# Varying a minibinder against UPF0147 protein ENI52_05330

The surface this binder covers on UPF0147 protein ENI52_05330, from Thermoplasmata, is mostly helical. Two neighboring tyrosines lie among small polar side chains, with an arginine toward one end and an aspartate toward the other. The binder, a 78-residue miniprotein, meets it mainly through its third and fourth helices. Every structure and every effect on binding described here comes from computation, not experiment.

Target sequence: MKDEDLKKVFKMLDELSNDISVPRNIRRKAEEAKNILTGKEEPIDVRIASIISMFEELLSDPNIPTHGRTAIYYIISSLDSLTTS

Starting binder: MTEAEALAEIEKAFTPEERARVERLQRLTAEDPRLRRKLIDLVVALAAATTEEQREGINRLTEKLLPHAERVARERGQ

In the starting model, binder D41 and K64 form salt bridges with target R69 and D80. Between them, binder L42, A45 and L61 lie against target Y73, and binder E53 and Q54 against target Y74. Each mutant carries one substitution and is compared with the reference, the best design up to that point.

## A13G

With A13G, in binder helix 1, the modelled interface improves. Neither alanine nor glycine keeps a steady contact with the target, but contacts shift elsewhere. Binder A45 trades its backbone hydrogen bond with target T70 for one with Y74. Binder A49 gains a backbone bond to Y74 too, binder I58 reaches target Y73, and binder E53 leaves Y74. The benefit may come indirectly from this reseating. The mutant becomes the reference.

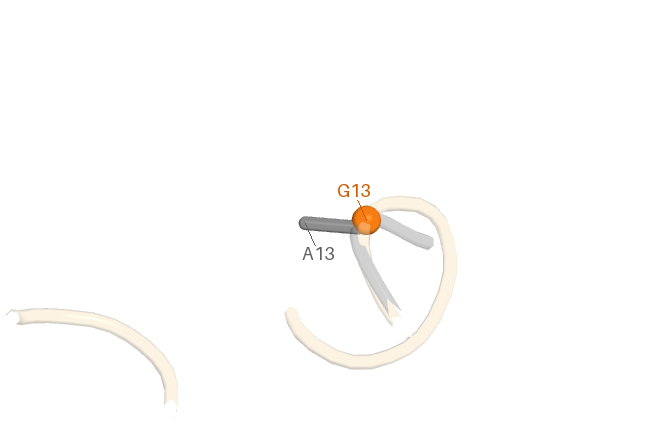
A13G, with the old binder laid onto the new pose and no target residue near enough to draw; close-ups show old side chains in gray, new ones in orange and target residues in blue. Each close-up shows one of several predicted models, with close polar atoms joined by dashes; the description keeps to bonds found in a majority of the models.

## L61F

Predicted affinity is much lower with L61F. In the reference, this helix 4 leucine rests against target I76, S77 and D80, whereas the mutant cannot be placed on the target with confidence. Phenylalanine is also hydrophobic, so its larger, rigid ring is the likely problem. Leucine stays.

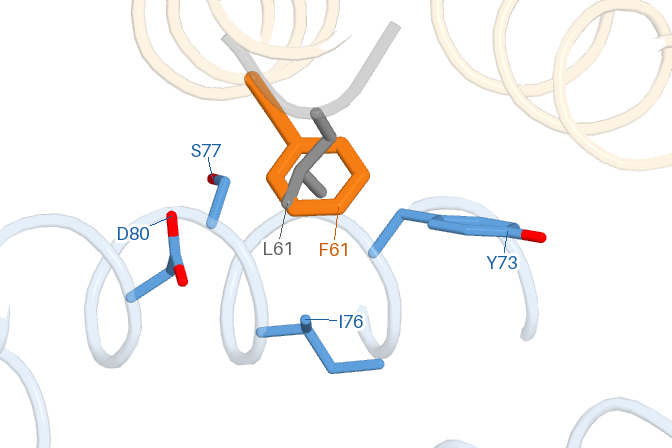
L61F beside target Y73, I76, S77 and D80.

## E11A

E11A is predicted to be helpful. This helix 1 position has no lasting contact with the target before or after, so the contacts do not explain the gain. The mutant, carrying both A13G and E11A, becomes the reference.

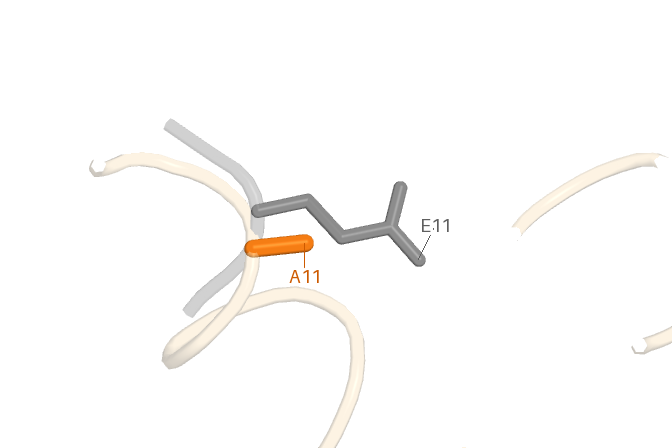
E11A, with no target residue close enough to be drawn.

## E53Y

E53Y leaves predicted affinity about the same. The helix 4 glutamate forms a salt bridge with target K8. Tyrosine instead leans against K8 and S78 and hydrogen-bonds to S78, while binder R60 gains a bond to the backbone of target S77. These new contacts bring no net advantage, and the reference is kept.

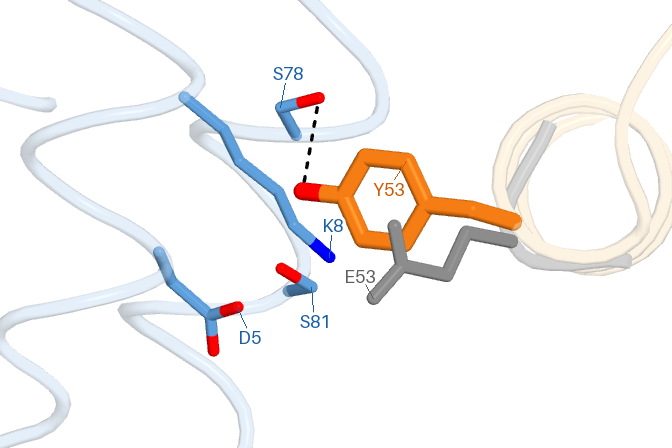
E53Y with target D5, K8, S78 and S81.

## Q54W

The modelled interface deteriorates with Q54W. Glutamine and tryptophan both touch target Y74 from helix 4, so the large ring adds no new partner, and binder D41 loses its close packing with target R69. The extra bulk may disturb how the binder sits. Glutamine is retained.

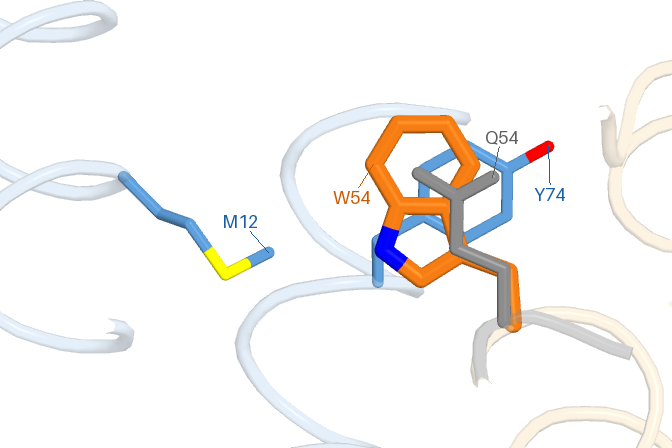
Q54W near target M12 and Y74.

## G57N

G57N is predicted to be harmless. The helix 4 glycine only grazes target S77, and asparagine makes fuller contact with it. There seems to be room for a modest polar side chain, but filling that room earns nothing, so the reference stands.

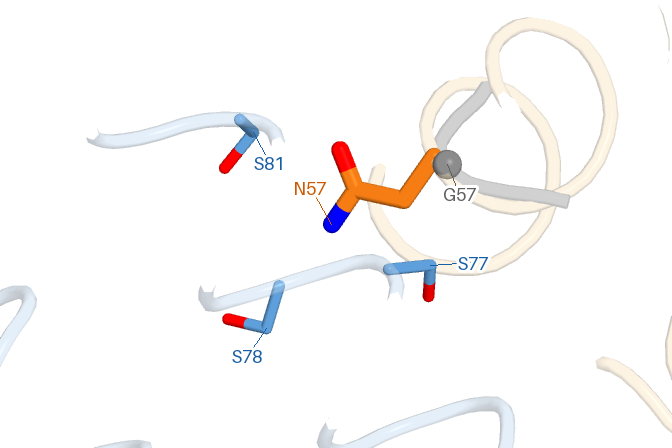
G57N facing target S77, S78 and S81.

## I58H

For I58H, predicted affinity is far lower. Isoleucine in helix 4 lies against both target tyrosines, Y73 and Y74, and with histidine no reliable pose emerges. A flat, polar ring is probably a poor replacement for branched hydrocarbon against these aromatic side chains. The substitution is dropped.

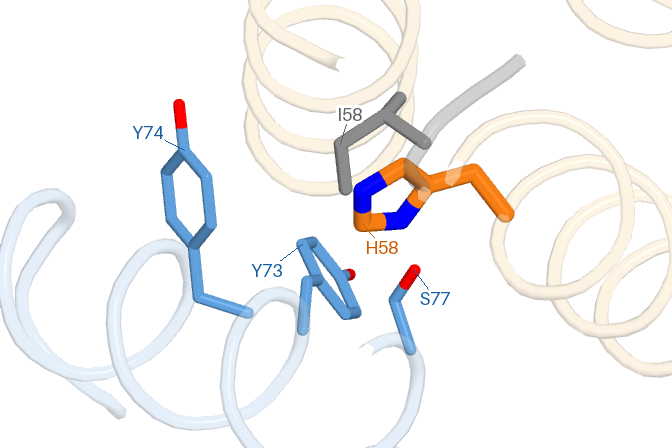
I58H with target Y73, Y74 and S77.

## L42V

L42V is predicted to be harmful. Both residues contact target Y73 from helix 3, and no partner is lost. Valine is shorter and less favorable in a helix, so it may cover the ring less well or support the helix less firmly. Leucine remains.

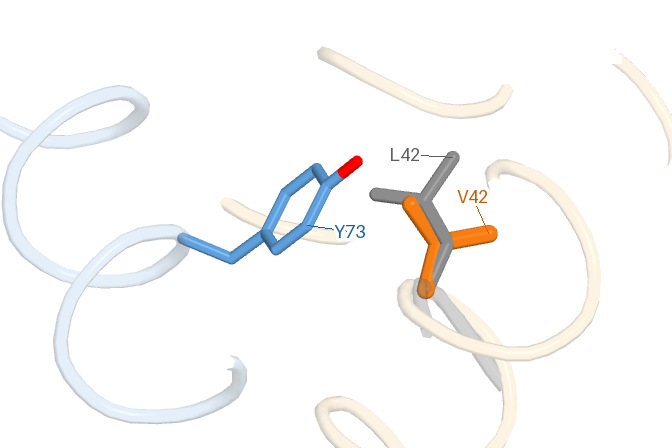
L42V next to target Y73.

## A49L

The modelled interface deteriorates sharply with A49L. This loop alanine hydrogen-bonds to target Y74 through its backbone, and the leucine mutant has no dependable binding pose. Leucine has the same backbone groups, which suggests that its larger side chain obstructs the close approach that bond needs. Alanine is kept.

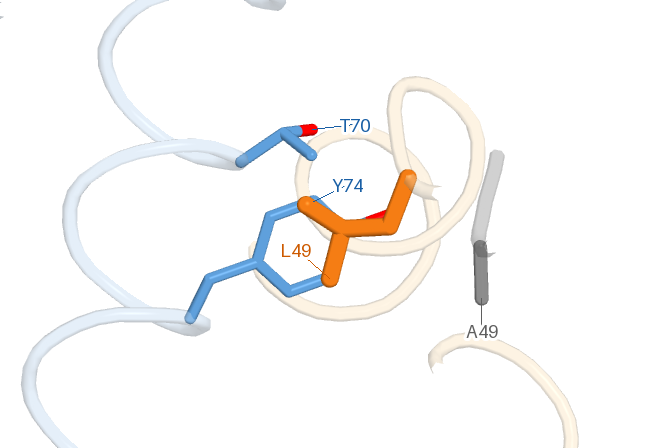
A49L, with the mutant laid onto the earlier design's pose, near target T70 and Y74.

## V44T

Predicted affinity is lower with V44T. The helix 3 valine brushes target T66 and T70, while threonine brushes only T66. Binder A45 returns to target T70, and both A45 and A49 lose their backbone bonds to Y74. Binder D41 gains a hydrogen bond to target Y73 but loses packing with R69. Swapping a methyl for a hydroxyl thus seems to nudge the binder toward its starting arrangement. Valine stays.

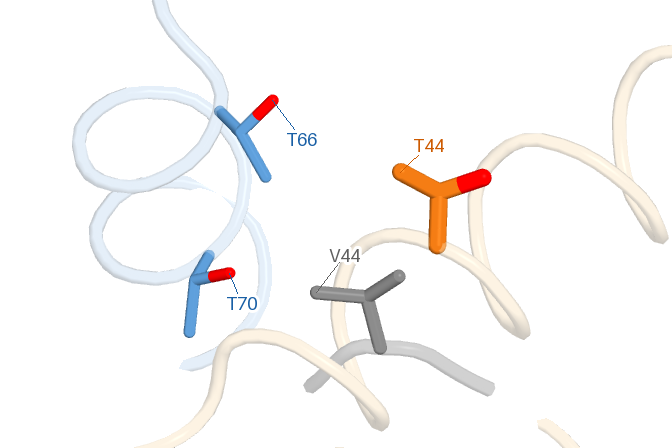
V44T alongside target T66 and T70.

## R60H

R60H is predicted to be very harmful. The helix 4 arginine makes only glancing contact with target D80 and T84, whereas histidine hydrogen-bonds to D80. Elsewhere, binder A45 moves from target Y74 to T70, binder D41 gains a bond to Y73 but loses packing with R69, and binder R37 moves away from R69. Losing a positive charge near D80 may contribute, though the contacts do not fully explain so large a drop. Arginine is retained.

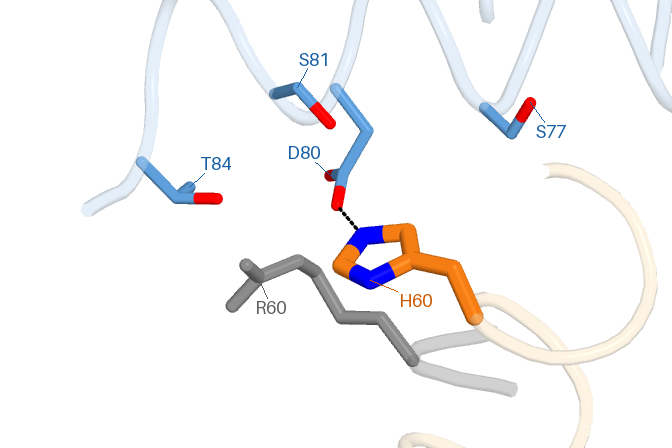
R60H with target S77, D80, S81 and T84.

## D41E

With D41E, the modelled interface deteriorates. The helix 3 aspartate lies against target R69 and Y73 and forms a salt bridge with R69. Glutamate keeps the bridge and the Y73 contact, adding a hydrogen bond to Y73, but no longer nestles against R69. Both backbone bonds to target Y74 disappear as binder A45 shifts to T70, although binder E53 now touches Y74. The charge is preserved, so the extra length probably costs the fit. The reference is unchanged.

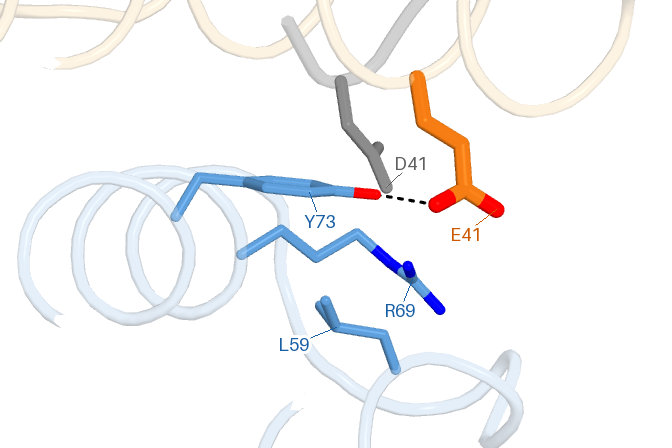
D41E among target L59, R69 and Y73.

## E53A

E53A makes no appreciable difference to predicted affinity. Alanine gives up the salt bridge with target K8 and makes no steady contact in its place. Together with E53Y, this suggests the bridge contributes little, as is common for charge pairs exposed to water. Glutamate stays in the reference.

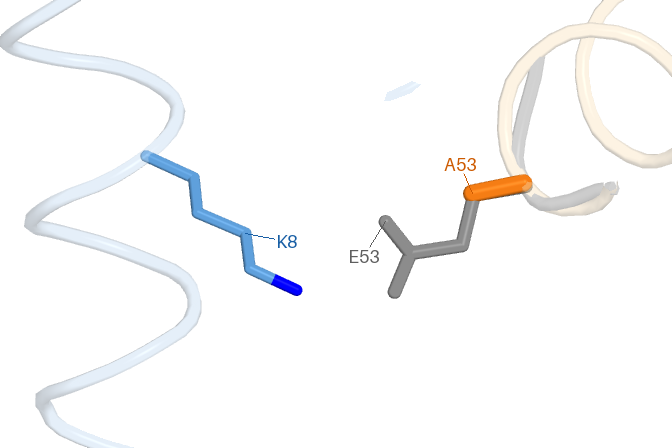
E53A opposite target K8.

## Q54Y

Predicted affinity is much lower for Q54Y. Tyrosine touches target Y74 just as glutamine does, so the contacts leave the loss unexplained. Both aromatics tried here are unfavorable, but the larger tryptophan does less damage, which argues against size as the whole reason. Glutamine is kept.

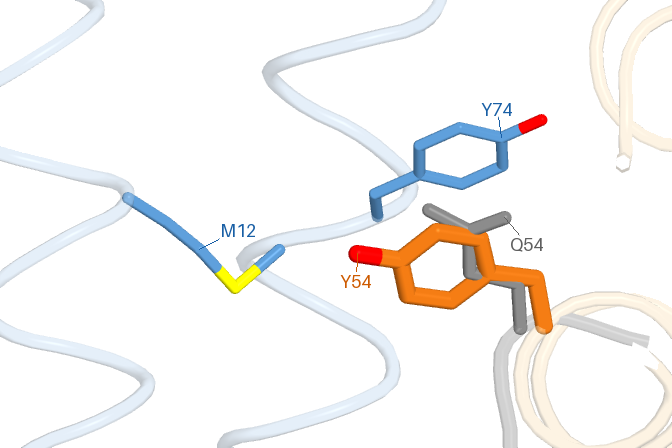
Q54Y near target M12 and Y74.

## D41N

D41N makes the modelled interface deteriorate severely. Asparagine is close to aspartate in size and still touches target Y73, but it is neutral, and the salt bridge with R69 is gone. Binder A45 settles against target T70 and Y73, and both backbone bonds to Y74 are lost. The drop exceeds that of D41E, pointing to the negative charge as important. Aspartate remains.

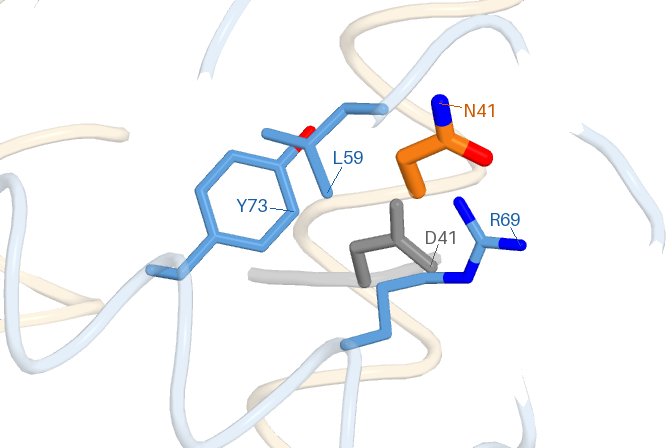
D41N with target L59, R69 and Y73.

## R37N

The substitution R37N is predicted to be neutral. The helix 3 arginine sits against target R69, bringing two positive charges together. Asparagine removes that pairing but has no stable target contact, and binder D41 loses its packing with R69. Any relief from repulsion may be offset by the lost contact. The reference stands.

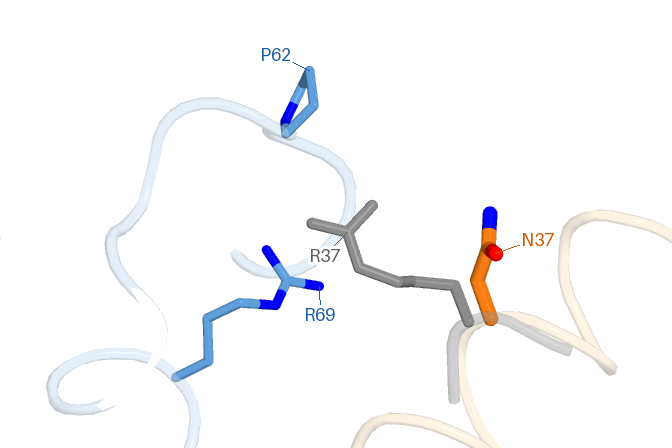
R37N near target P62 and R69.

## D41Q

D41Q lowers predicted affinity greatly. Glutamine touches and hydrogen-bonds to target Y73 and also bonds to the backbone of target L59, but it cannot form the salt bridge with R69. Again binder A45 shifts to T70 and Y73, and the backbone bonds to Y74 vanish. Both neutral amides fare worse than glutamate, so added hydrogen bonds appear not to make up for the charge. The substitution is not adopted.

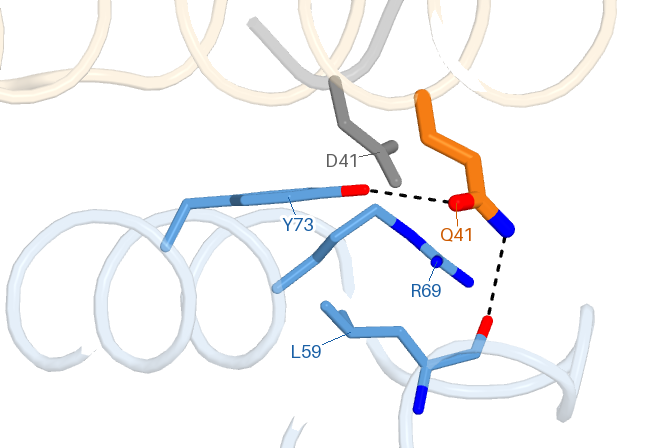
D41Q with target L59, R69 and Y73.

## I58N

The modelled interface deteriorates drastically with I58N. Isoleucine's contacts with target Y73 and Y74 give way to a complex whose pose is uncertain. Asparagine and histidine differ in shape but are both polar, so their shared outcome suggests a need for nonpolar surface here. Isoleucine stays.

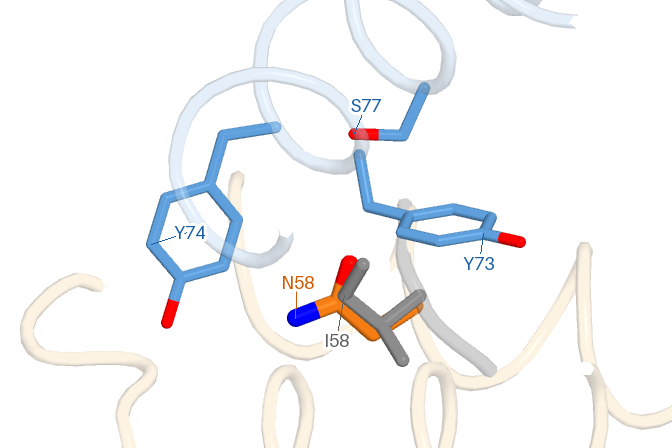
I58N, with the mutant laid onto the earlier design's pose, beside target Y73, Y74 and S77.

## The resulting design

The best design overall carries A13G and E11A. Its predicted affinity is higher than that of the starting binder, and its interface is modelled with confidence. Both substitutions lie in helix 1, without steady contact with the target.

Final binder: MTEAEALAEIAKGFTPEERARVERLQRLTAEDPRLRRKLIDLVVALAAATTEEQREGINRLTEKLLPHAERVARERGQ

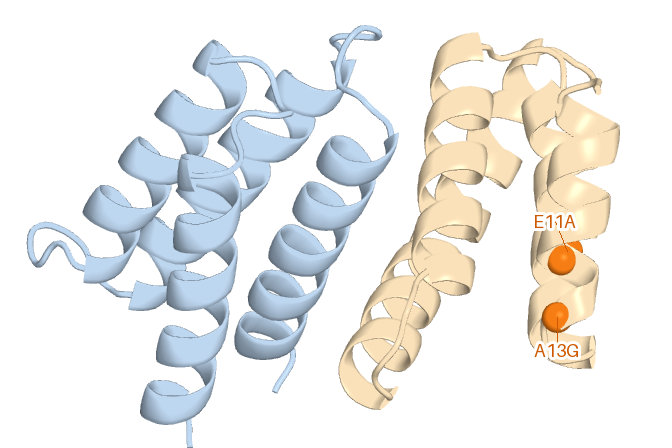
The whole final complex, with the target in pale blue, the binder in pale orange and the side chains that differ from the start as orange spheres.

## What this target wants from a binder

The predictions favor aliphatic side chains around the target's tyrosine pair: binder I58 against Y73 and Y74, L42 against Y73, and L61 alongside, against I76, S77 and D80. They also favor a short acid at binder position 41 to pair with target R69, and a small residue at 49, where the backbone bonds to target Y74. Binder A45 likewise bonds to Y74, and K64 pairs with target D80, but neither was varied, so their importance is untested.

Binder V44, Q54 and R60 are preferred to the replacements tried, even though V44 and R60 make only light contact. Positions 37, 53 and 57 tolerate the tested substitutions without predicted gain. Away from the interface, the models prefer alanine at 11 and glycine at 13, for reasons that remain uncertain.

The changes the predictions advise against most are a neutral amide at 41, a polar side chain at 58, added bulk at 49 or 61, an aromatic ring at 54, and histidine at 60. A new hydrogen bond is no guarantee of higher predicted affinity, particularly when it comes with the loss of backbone bonds to target Y74.